# Side-chain swaps in a nanobody against MsrB

The target is peptide methionine sulfoxide reductase MsrB: MTAKDSKSEDEWKQKLTKEQYHVLRLKGTERPFSGKYWNNREKGLYYCAGCGAPLFDSNAQFESGCGWPSFSAPISDKDVDMQSDLSLGMKREEVLCNKCGSHLGHVFDDGPKLTGLRYCINSISLDFKPEV

The starting nanobody, numbered sequentially along its chain: QVQLAESGGGLVQAGGSLRLSCAASGRTSSLYSMGWFRQAPGKERDFVAGIPVGSGNTYYADSVKGRFTITRDNYKNTLYLQMDSLKPEDTAVYYCKGELLVGGRPPPYSVWGQGTLVTVSS

Structure prediction before any mutation:
């Protein structure tokens, strides 16, 4: 699915930090264990750092050992898009924010049994808001 | 490729201790993280403890904090899990997991050992 957000890439560069732009718009990946949320255990919701859309609930978060935040499902299937990613000579399913098209990470089929899925998401693509 | 081999599982009474080992062999320079997971009968495979290869900053599941200690010998590429004050609920097959970056680029590949059974009797 193509991104529906009307922002130009110049507007994105003004809104986002250099590192955020690299990941969200240029499909970069943060280094493992470097982000804010790979070991976050607080309850709350994760929002798209680009557009503020709600994406993941901490209740779906689990420790995968990979060094990035991992989720078994998004809050709703409508909040994310998936598309094939053949970069690096591998089949991977890229995960995008449905609202703004920002790159979030990838999804794998080695997740917990309830969904079978592991959404491996860059911390820098997310903004966490703790439950009050 | 990387191969992982666990050892050290067995039967132990509650309150006892065991030490698990996981030897990594092959192209181990691609490993950036190692950890232990466990799977109790009828349950999903759950995280136990992890250690990034370079930093040594260990982290643990809440259920094992203070009782289990993960360490790694960087020169031998061997991961250890010291399990003290064992409880019957620690009974599980324990798996060693390695995370690799091929060409230094995400996403990682995961490799698993075959597992070693730990049984804690009451």
């Amino acid at each position: 699915m193509t991104a529906k957000d009307s922002k130009s890439e110049d507007e994105w560069k003004q809104k986002l930090t250099k590192e955020q732009y690299h990941v969200l718009r240029l499909k970069g990946t943060e280094r493992p264990f470097s982000g804010k949320y790979w070991n976050n255990r607080e309850k709350g919701l994760y929002y798209c750092a680009g557009c503020g859309a709600p994406l993941f609930d901490s209740n779906a978060q689990f420790e995968s050992g990979c060094g990035w935040p991992s989720f078994s499902a998004p809050i709703s299937d409508k909040d994310v898009d998936m598309q094939s990613d053949l970069s690096l000579g591998m089949k991977r399913e890229e995960v995008l924010c449905n609202k703004c098209g920002s790159h979030l990470g990838h999804v794998f089929d080695d997740g917990p049994k309830l969904t079978g899925l592991r959404y491996c998401i860059n911390s820098i693509s997310l903004d966490f808001k703790p439950e009050v | 490729q990387v191969q992982l081999a666990e050892s050290g599982g067995g039967l132990v009474q509650a309150g006892g201790s065991l030490r698990l080992s996981c030897a990594a062999s092959g192209r181990t320079s691609s490993l950036y993280s190692m950890g232990w997971f466990r799977q109790a009968p009828g349950k999903e495979r759950d995280f136990v403890a992890g250690i990034p290869v370079g930093s040594g900053n260990t982290y643990y599941a809440d259920s094992v904090k203070g009782r289990f200690t993960i360490t790694r010998d960087n020169y031998k590429n061997t991961l250890y899990l010291q399990m003290d004050s064992l409880k019957p609920e620690d009974t599980a097959v324990y798996y060693c997991k390695g995370e690799l970056l091929v060409g230094g680029r995400p996403p990682p590949y995961s490799v698993w050992g075959q597992g070693t059974l730990v049984t804690v009797s009451s």

All structures and binding outcomes here are computed predictions, not measurements.

## 1. What do the nanobody swaps Y59->S and Y109->V do?

The predicted effect is strongly negative, so the start remains the working design. Binder Y59, in CDR2, lies against target F33, W38 and E63, while Y109, in CDR3, rests on target M90. The variant cannot be placed reliably. Removing these broad rings probably costs packing, though either swap could be responsible.

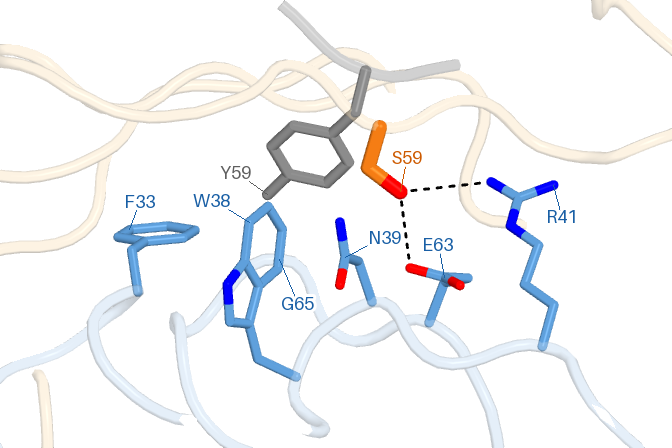
Y59->S near target F33, W38 and E63, with the old side chain gray, the new one orange and target residues blue. In every panel, a dashed line is a polar contact in that particular model; the text goes by what most predictions agree on, which may be fewer bonds.

## 2. How does a variant with S33->L, Y59->H and P106->A fare?

It ranks far worse and is set aside. Binder S33 (CDR1) touches target F33, and P106 (CDR3) meets target T29 and W68. Histidine keeps a ring at 59, but a smaller, more polar one. With several changes and no dependable model, the cause stays open.

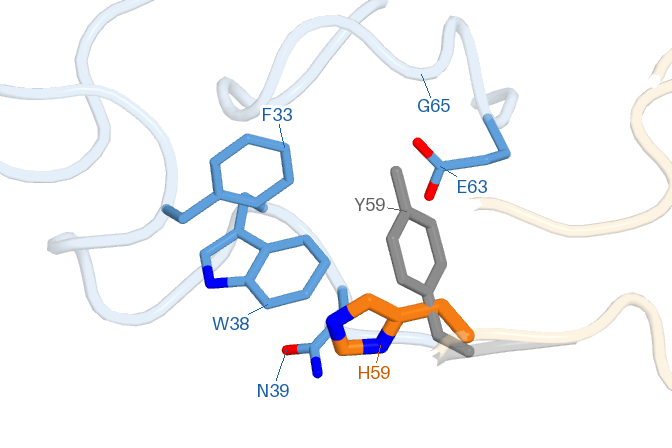
Y59->H overlaid on the earlier pose, near target F33, W38 and E63.

## 3. What follows from Y59->E with L101->K?

The pair is predicted to impair binding severely and is dropped, with no convincing complex emerging. Binder L101, in CDR3, only grazes target P32. Glutamate at 59 would put negative charge beside target E63 and remove the ring, a plausible cause that cannot be separated from the lysine's effect.

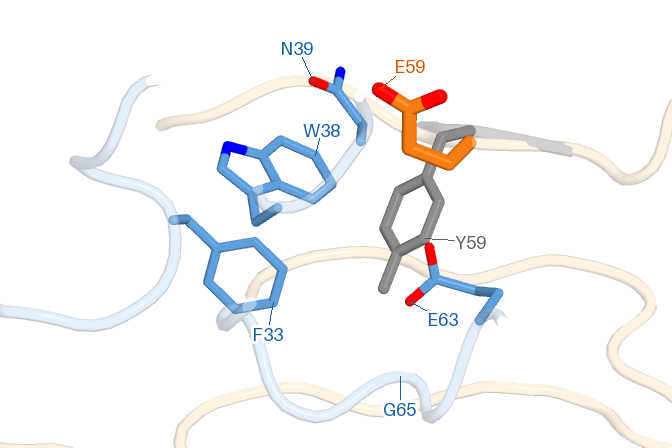
Y59->E overlaid on the earlier pose, near target F33, W38 and E63.

## 4. What about Y59->F, P107->G and Y109->W together?

This variant comes out far ahead in the prediction and becomes the working design. Binder F59 keeps the tyrosine's partners and adds target G65. In CDR3, G107 trades proline's packing on target R92 and F108 for a backbone hydrogen bond to R118, and the larger W109 reaches target L88 as well as M90.

Binder L101, R105 and P106 gain contacts with target W68, T29 and C120, respectively, while binder F37 leaves target S64 and P108 leaves W68. Glycine's flexibility may let the loop resettle, but no single swap can take the credit.

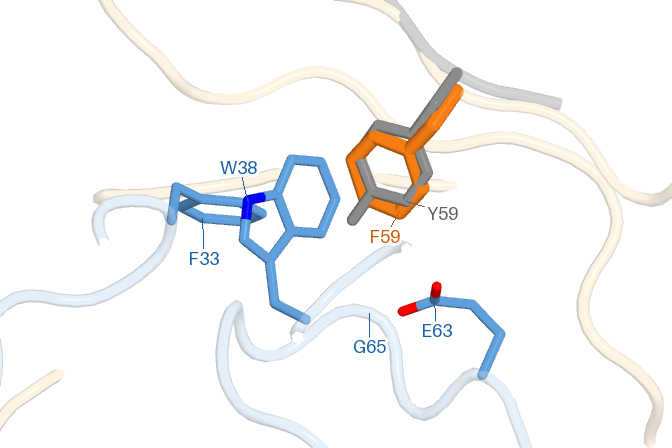
Y59->F beside target F33, W38, E63 and G65.

## 5. What is the effect of Y32->V?

It is expected to reduce affinity sharply and is not kept. Binder Y32, in CDR1, nestles against target P32, F33 and C66 and hydrogen-bonds to the C66 backbone. The valine variant has no trustworthy placement, probably because a short side chain without a hydroxyl does neither job well.

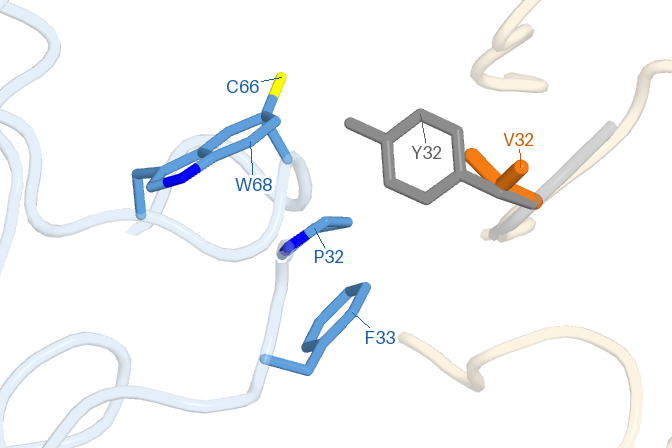
Y32->V overlaid on the earlier pose, near target P32, F33 and C66.

## 6. How does W109->E compare?

It falls far behind in the prediction, so tryptophan stays. Binder W109 covers target L88 and M90, both hydrophobic. A carboxylate is costly to bury against such a surface, which may explain why the modelled binding mode becomes uncertain.

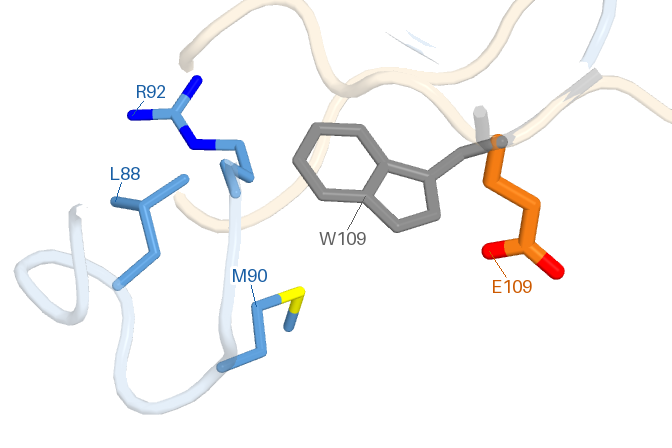
W109->E overlaid on the earlier pose, near target L88, M90 and R92.

## 7. What happens with P108->I?

The variant ranks much worse and is discarded. Binder P108, in CDR3, sits against target F108. Isoleucine is also hydrophobic, yet gives no reliable complex, suggesting that proline's compact ring or its restraint on the backbone matters.

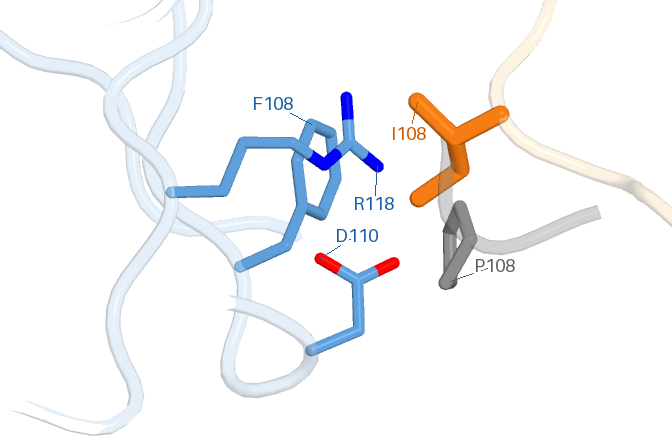
P108->I overlaid on the earlier pose, near target F108, D110 and R118.

## 8. Where does R105->I leave the design?

The predicted effect is heavily negative, and the working design stands. Binder R105, in CDR3, leans on target T29 and L88, with its positive charge close to target R92. Isoleucine removes that repulsion, but the variant docks unconvincingly. A branched, nonpolar side chain may suit this partly polar spot poorly.

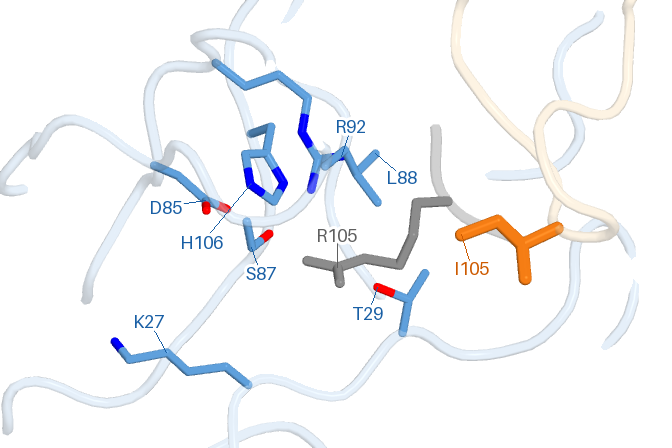
R105->I overlaid on the earlier pose, near target T29, L88 and R92.

## 9. What do F59->Y and R105->S do together?

They are predicted to improve binding, and both enter the working design. Binder S105 hydrogen-bonds to target R92, replacing a like-charge pairing, although arginine's packing is lost and binder W109 slips off target L88. The restored Y59 retains target F33, W38 and E63 but loses G65. Relief beside R92 is the likelier explanation, though neither swap is tested alone.

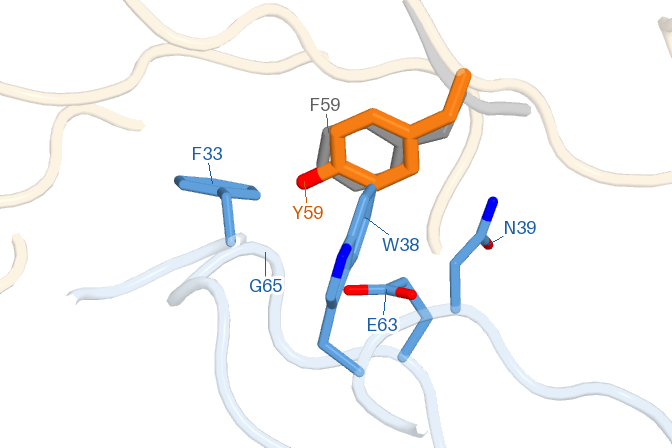
F59->Y beside target F33, W38, E63 and G65.

## 10. What comes of P106->H?

This swap is expected to enhance affinity and is carried forward. Like the proline, binder H106 contacts target W68 and C120 and makes a backbone hydrogen bond to R92. It adds packing on the target's T29, G105, H106 and F108, plus hydrogen bonds to the target's H106 and N122.

Binder S105 gains a hydrogen bond to target T29, while binder L101 and V102 lose contact with target W68 and L88, respectively. Histidine's polar ring appears to fill this recess while satisfying its hydrogen-bonding groups.

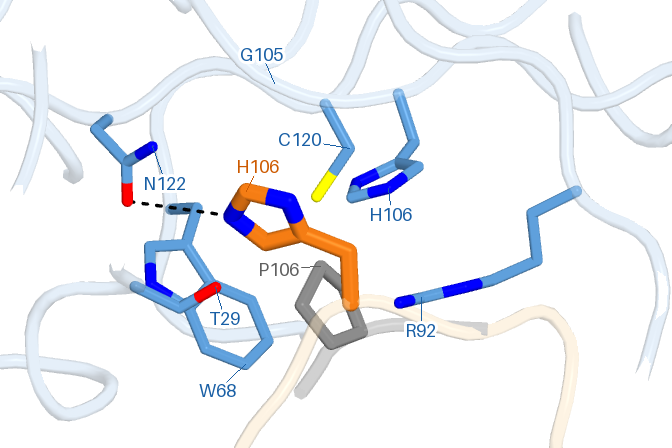
P106->H among target T29, W68, H106, C120 and N122.

## 11. How does P108->L fare?

It ranks far worse, so proline remains. Binder P108 still meets target F108 in the working design, whereas the leucine variant finds no credible fit. Leucine lacks isoleucine's branching next to the backbone but fares similarly, again pointing to a need for proline's shape or rigidity.

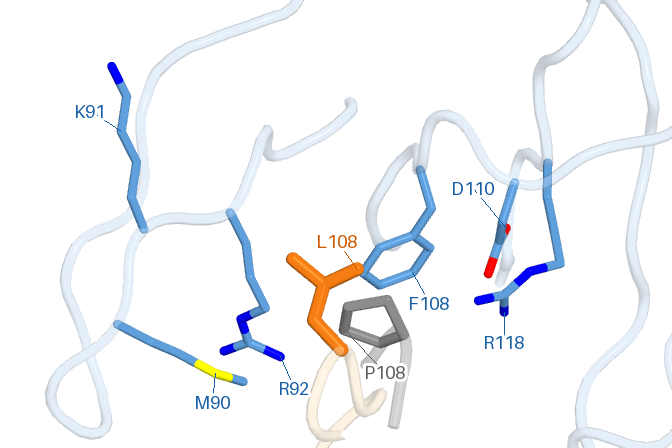
P108->L near target F108, D110 and R118.

## 12. What results from Y32->I with K97->H?

A large negative effect is predicted, and neither swap is kept. Isoleucine, like valine, lacks the ring and hydroxyl that binder Y32 presents to target P32, F33 and C66. Binder K97, in CDR3, hydrogen-bonds to the backbone of target S64, which the shorter histidine may not reach. The model is too uncertain to divide the blame.

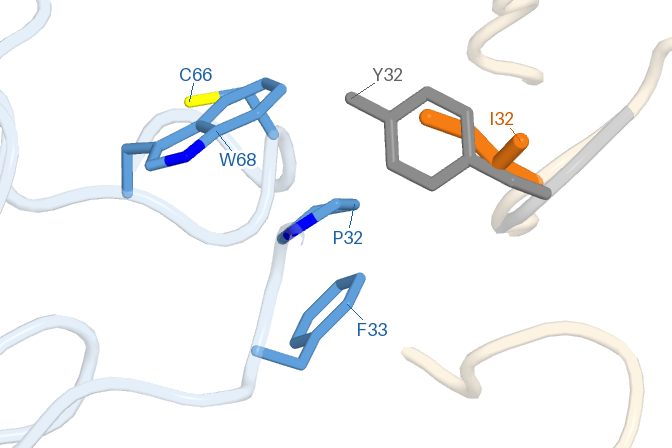
Y32->I overlaid on the earlier pose, near target P32, F33 and C66.

## 13. What about K97->T, G103->H and P108->Y?

The combination lands well behind in the prediction and is dropped, with its position on the target unresolved. Threonine probably falls short of target S64, and histidine adds bulk where binder G103, in CDR3, just brushes target L88. Given the earlier swaps at 108, losing the proline beside target F108 could be enough by itself.

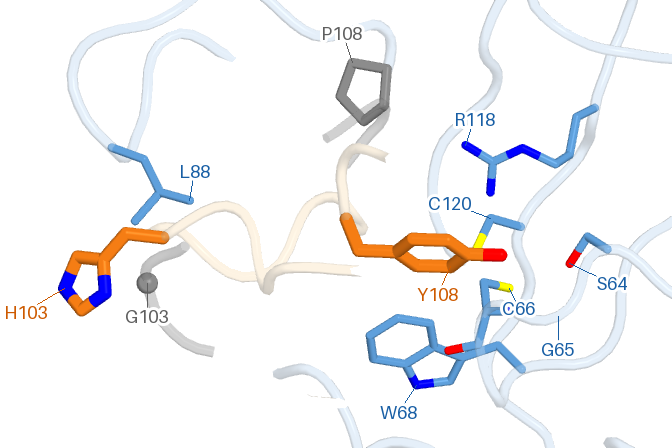
P108->Y and G103->H overlaid on the earlier pose, with target W68, L88 and R118.

## 14. What does P52->S change?

Predicted binding is essentially unchanged, and the working design keeps proline. At this CDR2 position, either residue touches target F33, so a small side chain seems sufficient even without proline's rigidity.

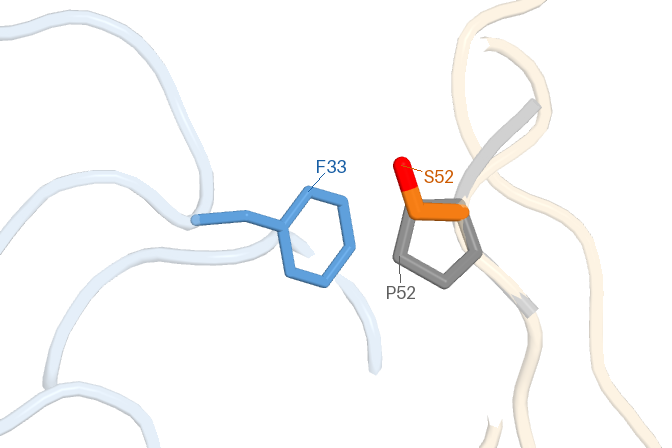
P52->S beside target F33.

## 15. How do P52->V, K97->L and G103->V fare together?

They are predicted to impair binding greatly and are not adopted. Leucine's side chain cannot reproduce binder K97's hydrogen bond to target S64, and the valines might crowd target F33 and L88. Without a reliable structure, these explanations remain tentative.

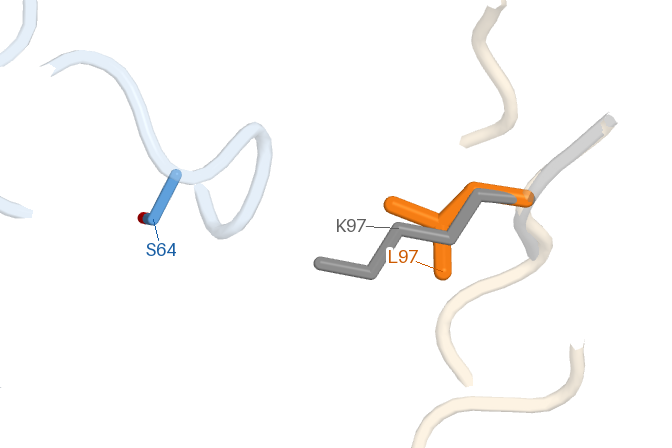
K97->L overlaid on the earlier pose, near target S64.

## What the predictions favor

The best design overall is variant 10, which carries R105->S, P106->H, P107->G and Y109->W and ranks far better than the start, with a confidently modelled interface: QVQLAESGGGLVQAGGSLRLSCAASGRTSSLYSMGWFRQAPGKERDFVAGIPVGSGNTYYADSVKGRFTITRDNYKNTLYLQMDSLKPEDTAVYYCKGELLVGGSHGPWSVWGQGTLVTVSS

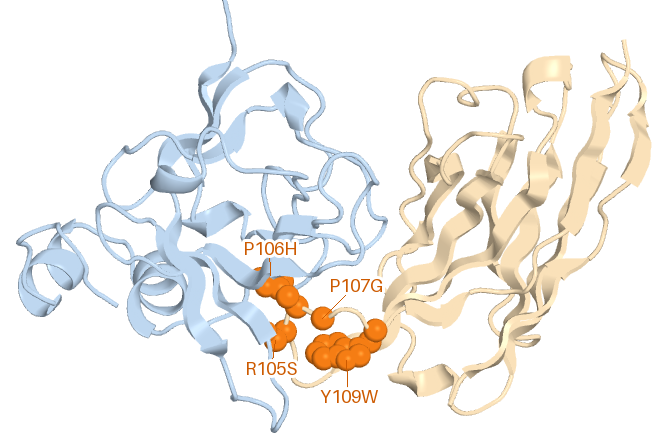
The final complex, with the target pale blue, the binder pale orange and side chains that differ from the start as orange spheres.

The predictions favor aromatic binder residues on the target's hydrophobic patches: tyrosine at 32 against P32, F33 and C66, tyrosine or phenylalanine at 59 against F33 and W38, and tryptophan at 109 against L88 and M90.

In CDR3, they favor a small polar residue at 105 beside target R92, histidine at 106 between target W68 and N122, and proline at 108 against target F108. Glycine at 107, bonding to target R118, also features, though it is never tested alone. Binder position 52 accepts proline or serine. Unvaried framework residues add support, including E44 against target K113 and D62 in a salt bridge with target R41.

They disfavor valine at 32, glutamate at 109, isoleucine at 105 and replacing P108. Losing K97 or putting serine, histidine or glutamate at 59 also looks risky, although that evidence comes only from combined swaps.